The target is a metal-sensing transcriptional repressor from Actinomycetota.

Target sequence: METVEGNERGIETAGAPHGYIKEGDKEKLRNRLRRIEGQVRGLQRLVEEEAYCVDVLTQVASVVSALEKVGTIILRDHVEHCVRESIESGDRQKADEKVEELTAAVERFLRV

Starting binder sequence: MSKSKNGKEFEEEFKKLLKELKNASKSDKEKKAEDILEFIIDMIIDAFENKDKEEFKLAIKFLKEFIKAVNELIKEEEKEEEQ

Structure prediction before any mutation:
């Protein structure tokens, strides 16, 4: 089994250094994505039923809007995490690197 | 909340908030820092929602300046604790 289990807190395997600060945020994103999955299934039915194109486009816009809200949750959490890590580390150069990584990722997303 | 602020208005507000942080009492500094972070986050989210690349770049500039200011405040606090 886990032979290193007896050496401290037993939570070492949950110690991924980044996105597990709270399960609540992961749960929110998962629930939103599951709802979006249902919306996409509804969109598939509209296409199958040869629904009027305006109705299809309206649903597409709704799905896009829902995905953007997922994006804002992720973005807000990452900025807060970036700042917290920068402050806790005290390493200004590492903080600048984290900010540049965030910048590049978001700029790629904003290309639309 | 301003959806149509231009870059000058964002710069003016950020500078005002940063000045308030630097002048704040020790007991108020944490609250003031939180206000600045919220302003920057709101700006990033607004840029994301509006696909506004220039607003995003400005918000990142502010974020870098904010991190620098906070680190300077932490260094001041560490000096006080040393003696």
């Amino acid at each position: 089994m886990e032979t290193v289990e007896g050496n401290e807190r037993g939570i070492e395997t949950a110690g991924a250094p980044h996105g597990y600060i709270k399960e609540g945020d992961k749960e929110k994103l998962r629930n939103r994505l599951r709802r979006i999955e249902g919306q996409v299934r509804g969109l598939q039915r509209l296409v199958e039923e040869e629904a009027y194109c305006v109705d299809v486009l309206t649903q597409v816009a709704s799905v896009v809007s829902a995905l953007e809200k997922v994006g804002t949750i992720i973005l807000r959490d990452h900025v807060e995490h970036c700042v917290r890590e920068s402050i806790e580390s005290g390493d200004r150069q590492k903080a600048d690197e984290k900010v540049e990584e965030l910048t590049a990722a978001v700029e790629r997303f904003l290309r639309v | 909340m301003s959806k149509s602020k231009n870059g000058k208005e964002f710069e003016e507000e950020f500078k005002k908030l940063l000045k308030e942080l630097k002048n704040a009492s020790k007991s108020d500094k944490e609250k003031k820092a939180e206000d600045i972070l919220e302003f920057i986050i709101d700006m990033i989210i607004d840029a994301f929602e509006n696909k506004d690349k220039e607003e995003f770049k400005l918000a990142i500039k502010f974020l870098k300046e904010f991190i620098k200011a906070v680190n300077e405040l932490i260094k001041e606090e560490e000096k006080e604790e040393e003696q």

All structures and binding outcomes here come from computational prediction, not measurement.

## Mutant 1

E49->R/K51->L alters two binder residues: E49 touches target T72, and loop residue K51 touches target V112. Predicted affinity is flat, so the starting design remains the parent. R49 still meets T72, while L51 shifts to target F109 and L110. Binder I44 and I45 lose target L75, which may cancel any gain.

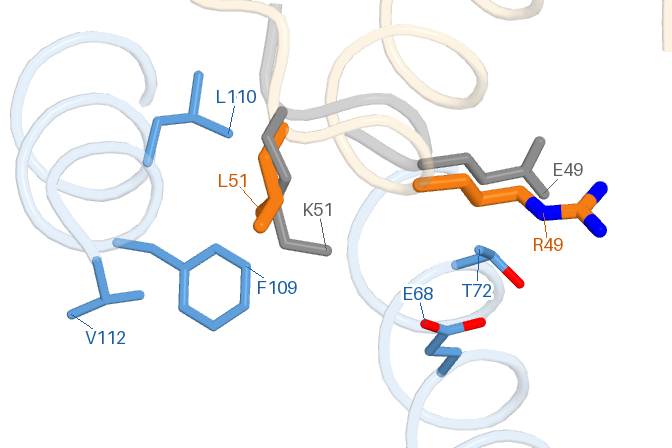
E49->R/K51->L near target T72, F109, L110 and V112, with old side chains gray, new ones orange and target residues blue. These views use one predicted model apiece and draw its polar contacts as dashes; some don't hold up in repeat predictions, and the text doesn't count them.

## Mutant 2

In D28->E/F48->V, binder D28 has no stable target contact, whereas F48 lies against target G71, T72, L75 and F109. Modelled binding strength holds, and the parent stays. V48 retains only F109, and binder E38 loses its salt bridge to target R76. The contacts do not explain why these losses are tolerated.

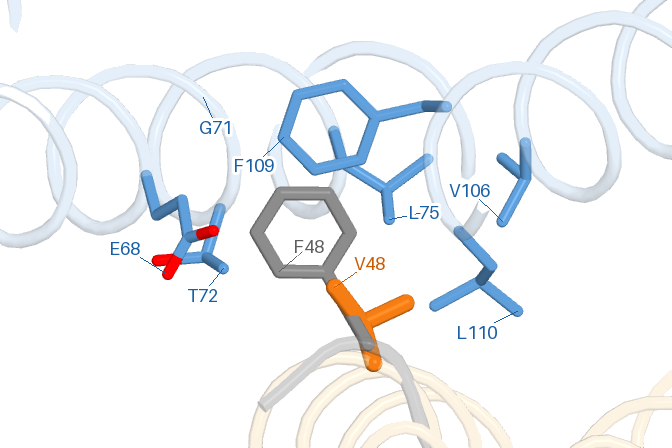
F48->V beside target G71, T72, L75 and F109.

## Mutant 3

L63->F enlarges a helix 3 residue that touches target V99. In predicted binding, this is a step backward from the parent. The mutant cannot be placed reliably on the target, perhaps because the rigid ring needs more room than leucine.

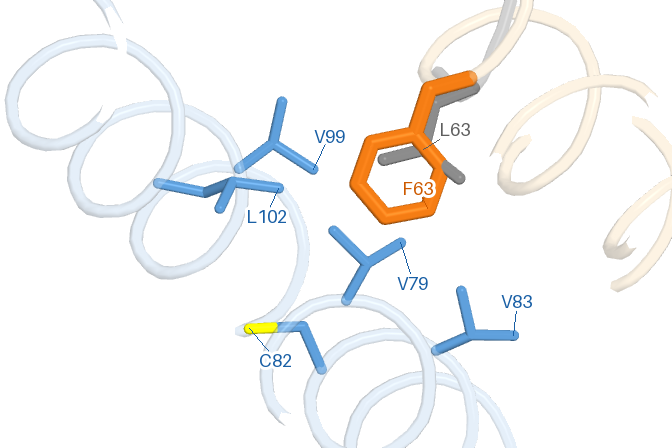
L63->F among target V83, V99 and L102.

## Mutant 4

D42->A/V70->E replaces a salt-bridge partner of target R76 and a valine resting on target I87. The mutant is expected to equal the parent, which is retained. A42 makes no lasting contact and E70 only grazes I87, so neither original contact seems essential.

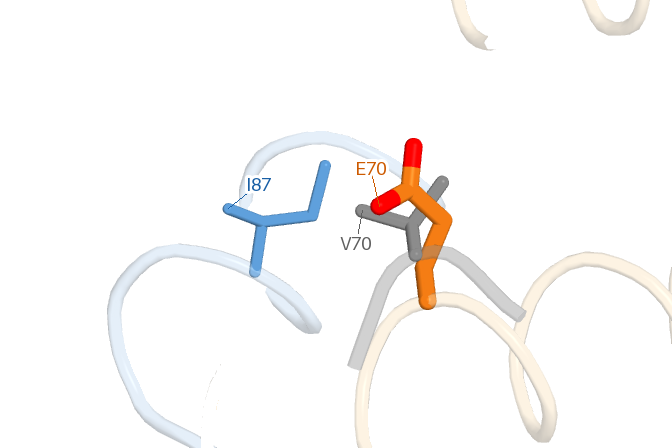
V70->E next to target I87.

## Mutant 5

K64->R/I74->V changes two helix 3 residues. K64 touches target V99 and pairs with target E100, while I74 brushes target I87. The computed interaction is undisturbed, and the parent stands. R64 keeps both contacts, as befits another long cation, and V74 gives up only a marginal one.

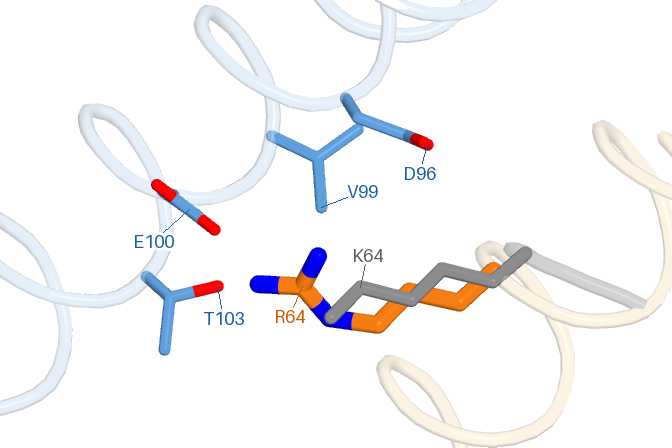
K64->R near target V99 and E100.

## Mutant 6

In I41->M/K68->Y, binder I41 sits against target R76, V79 and E80, and K68 against target R92. Predicted affinity goes up, making this the new parent. M41 keeps R76 and V79, while Y68 lies along R92 and hydrogen-bonds to target D96. Binder I60 gains target V99, although binder D42 and K64 lose their salt bridges. Tyrosine plausibly suits this charged patch better than a cation beside arginine, but the two substitutions are not separated here.

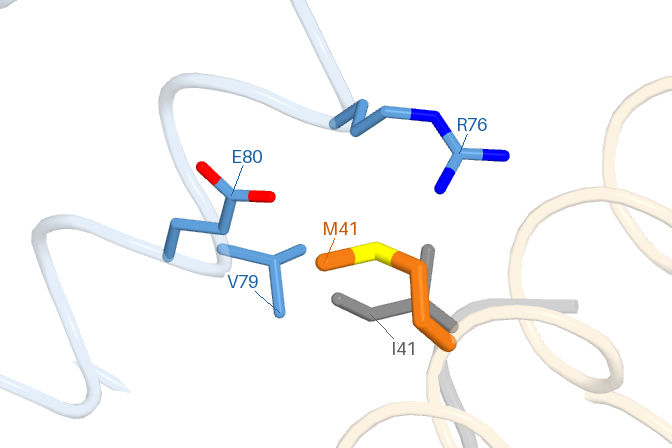
I41->M beside target R76, V79 and E80.

## Mutant 7

Y68->R removes the binder ring that meets target R92 and D96. Modelled binding weakens, so tyrosine stays. R68 finds no consistent partner, and binder I60 loses target V99. A new salt bridge from binder K51 to target E68 apparently cannot make up for these losses.

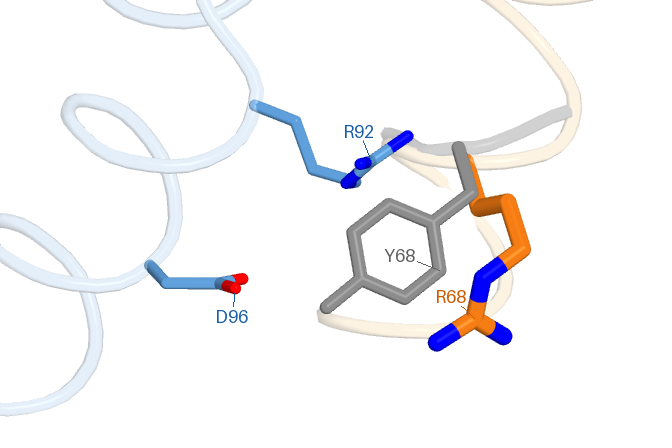
Y68->R near target R92 and D96.

## Mutant 8

Y68->E/E72->Q replaces the same tyrosine along with binder E72, which has no persistent target contact. In computed binding, the pair is a setback and is dropped. Neither new residue engages the target, and binder I60 again loses target V99. Binder K51 and K64 gain salt bridges, but losing the tyrosine's contacts probably matters more.

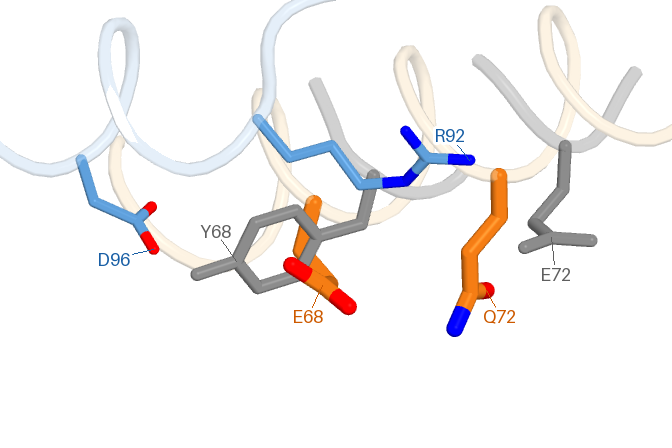
Y68->E/E72->Q near target R92 and D96.

## Mutant 9

In L63->F/E72->M, binder L63 only brushes target V83, V99 and L102, and E72 has no regular partner. The mutant is expected to fall far short of the parent. No dependable complex emerges. M72 may contribute, but this repeats the result of L63->F alone and suggests limited space at position 63.

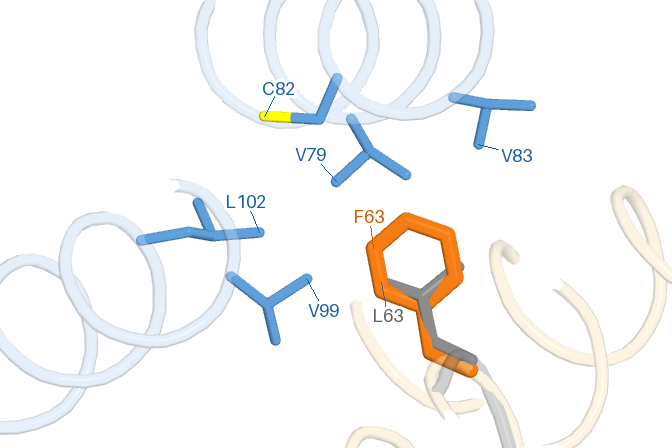
L63->F surrounded by target V79, V83, V99 and L102.

## Mutant 10

E49->K/K51->R changes binder E49, which grazes target T72, and K51, which now contacts target L110 and V112. The predicted interaction is reinforced, and this mutant becomes the parent. K49 rests on target E68 and T72, while R51 touches target F109 and hydrogen-bonds to its backbone. Binder K64 also regains its bridge to target E100. A positive charge near the acidic E68 and the added hydrogen bond could both help.

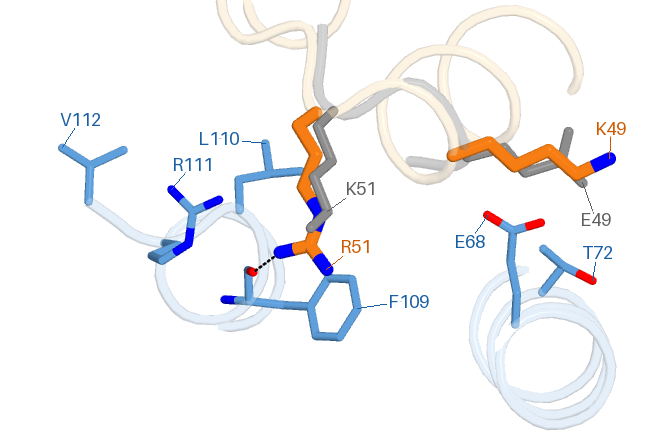
E49->K/K51->R near target E68, T72 and F109.

## Mutant 11

F48->V, this time alone, shrinks the binder side chain covering target G71, T72, L75 and F109. Predicted affinity goes down, so phenylalanine stays. V48 reaches target L75, F109 and L110 but leaves G71 and T72, and binder K49 loses target E68. The ring probably fills the space over the glycine better, although mutant 2 tolerated valine in another background.

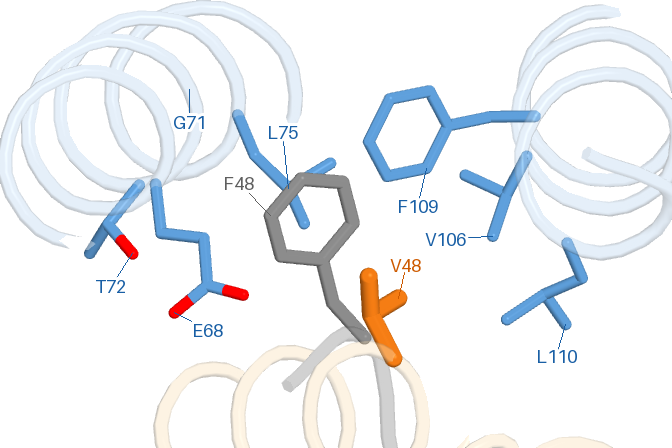
F48->V among target G71, T72, L75, F109 and L110.

## Mutant 12

In E38->D/F56->K, binder E38 forms a salt bridge with target R76, and F56 lies across target T103, V106, E107 and L110. Modelled binding strength drops sharply, and the parent is kept. The binding arrangement becomes uncertain. Putting a charge against V106 and L110 is a likely cost, though the shorter aspartate may also struggle to reach R76.

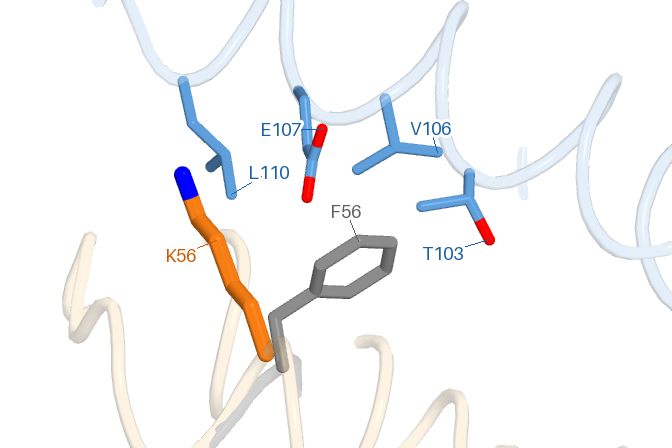
F56->K overlaid on the parent's pose, with target T103, V106, E107 and L110.

## Mutant 13

I45->V/K49->E alters helix 2, where I45 touches target T72 and L75, and K49 touches target E68 and T72. In predicted binding, this is a large step backward and is discarded. V45 trades L75 for target R76, and binder E49 sits close to the like-charged target E68. Repulsion and poorer hydrophobic contact may both contribute.

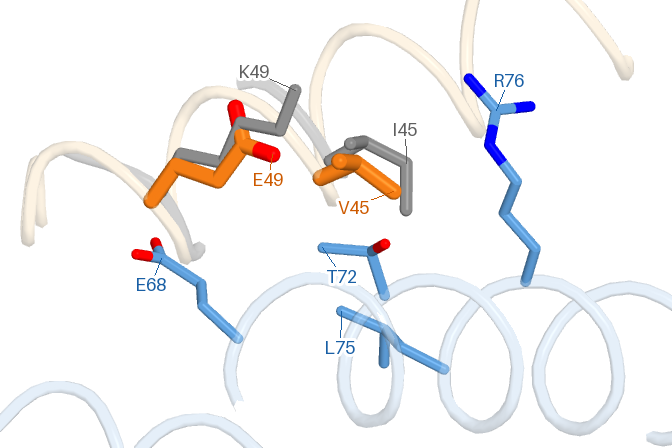
I45->V/K49->E beside target E68, T72, L75 and R76.

## Mutant 14

E38->A/F48->E removes the binder's acid paired with target R76 and its ring over target G71, T72, L75 and F109. The mutant is expected to bind far less well than the parent, which stays. It has no reliable docked position. A carboxylate should suit that largely nonpolar patch poorly, but its effect cannot be separated from the lost salt bridge.

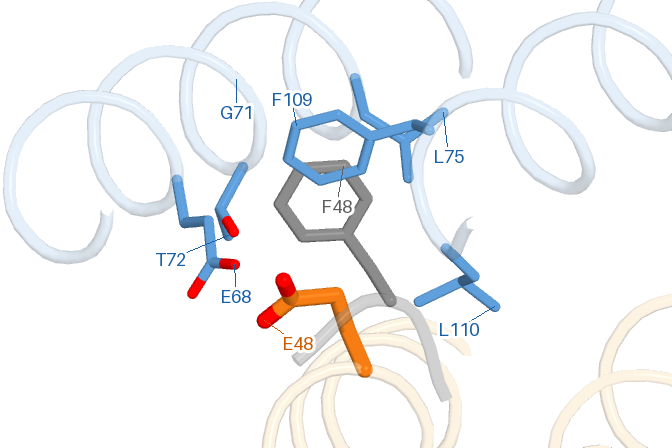
F48->E near target G71, T72, L75 and F109.

## Mutant 15

R51->V replaces the binder loop residue that touches target F109 and hydrogen-bonds to its backbone. The computed interaction is undermined, so arginine stays. V51 contacts only target L110. Valine is short and has no side-chain hydrogen-bond donor, which probably accounts for the loss.

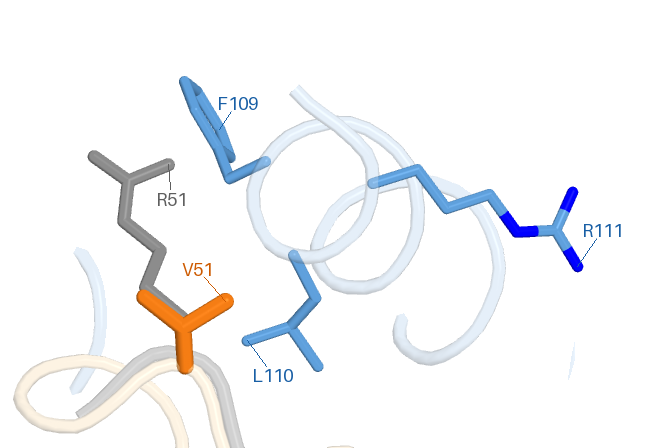
R51->V near target F109 and L110.

## Mutant 16

N71->I changes a helix 3 residue in faint contact with target S86, I87 and G90. Predicted affinity rises, and the mutant becomes the parent. I71 settles against I87 and G90, and binder L63 gains target V83, while binder K64 loses its salt bridge. A hydrophobic side chain likely covers this end of the target helix better than a polar amide.

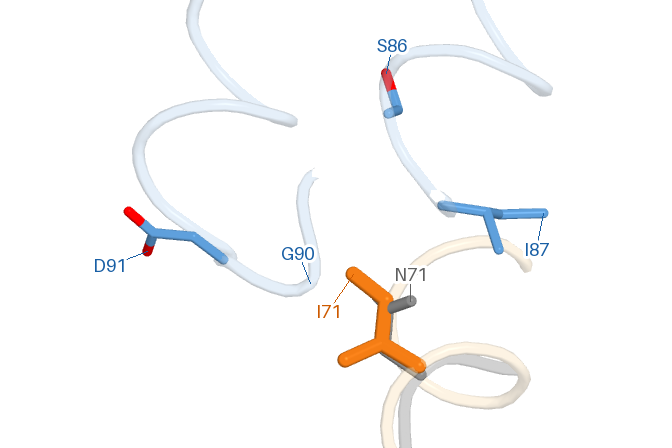
N71->I beside target S86, I87 and G90.

## Mutant 17

I45->A/K49->E returns to binder I45, on target T72 and L75, and K49, on target E68 and T72. Modelled binding weakens, and the parent is unchanged. Both new residues make only glancing contacts, although binder R51 gains a salt bridge to target E68. As in mutant 13, a smaller residue at 45 and an acid at 49 seem to fit poorly, with neither effect isolated.

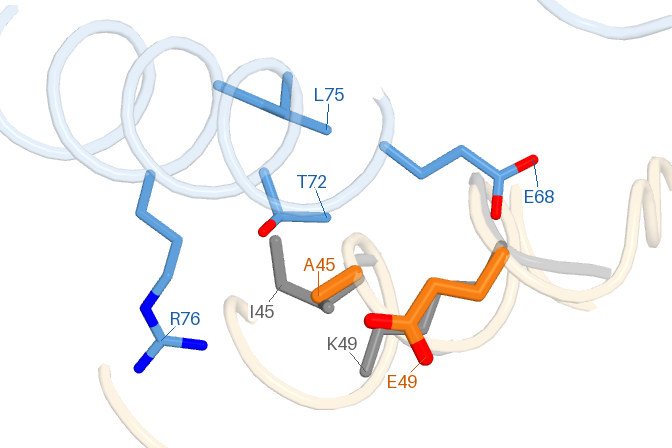
I45->A/K49->E near target E68, T72, L75 and R76.

## Mutant 18

In Y68->R/E72->D, binder Y68 touches target R92 and hydrogen-bonds to target D96, while E72 now forms a salt bridge with R92. In predicted binding, the pair is neither a gain nor a loss, so the parent stays. D72 only skims R92. Unlike in mutant 7, R68 forms a salt bridge with D96, and binder K64 pairs with target E100 again. These may offset the like charge of R92 beside R68 and binder L63's lost contact with target V83.

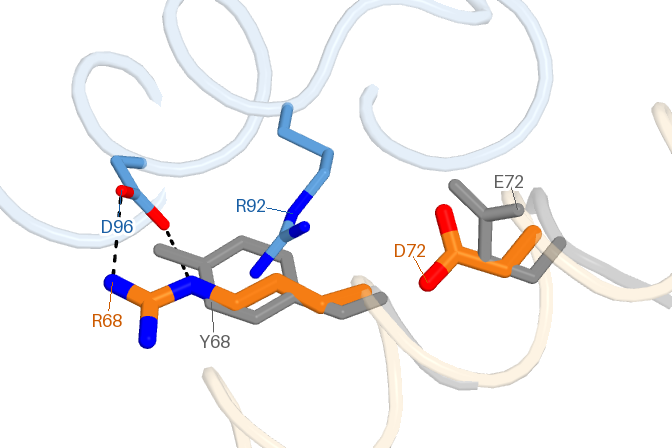
Y68->R/E72->D near target R92 and D96.

## Final design

The best design is mutant 16, which carries I41->M/E49->K/K51->R/K68->Y/N71->I. It is predicted to bind far better than the starting design, and its interface is modelled with confidence.

Final sequence: MSKSKNGKEFEEEFKKLLKELKNASKSDKEKKAEDILEFIMDMIIDAFKNRDKEEFKLAIKFLKEFIYAVIELIKEEEKEEEQ

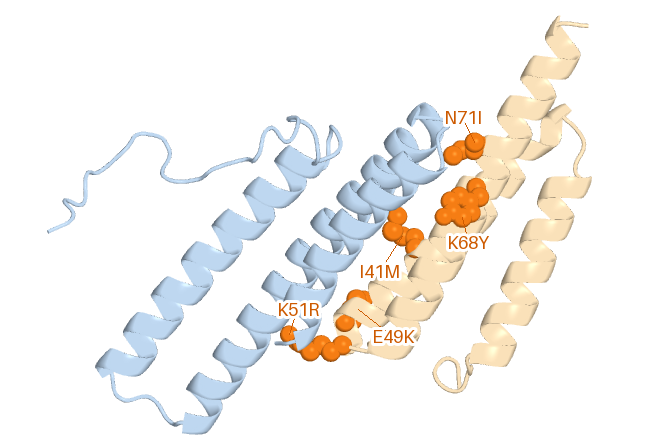
The final complex, with the target pale blue, the binder pale orange and side chains that differ from the start as orange spheres.

## What the target wants

The predictions favor a hydrophobic face across binder helices 2 and 3. In the final model, M41, I44 and I45 cover the target from T72 to E80, F48 spans target G71, T72, L75 and F109, and F56 covers target V106 and L110. Leucine suits binder position 63, near target V83 and V99, and isoleucine at 71 extends the interface to target I87 and G90.

At the edges, the predictions favor lysine at 49 near target E68, arginine at 51 beside target F109, and tyrosine at 68 against target R92 and D96. Arginine at 68 keeps pace only in the mutant where it pairs with D96. The binder's salt bridges from D42 and K64 appear dispensable, while the one from E38 is never changed alone.

The predictions argue against phenylalanine at 63 and against valine at 48 or 51 in the improved binder. On the evidence of paired substitutions only, they also disfavor a charge at 48 or 56, an acid at 68, and a smaller residue at 45 combined with an acid at 49.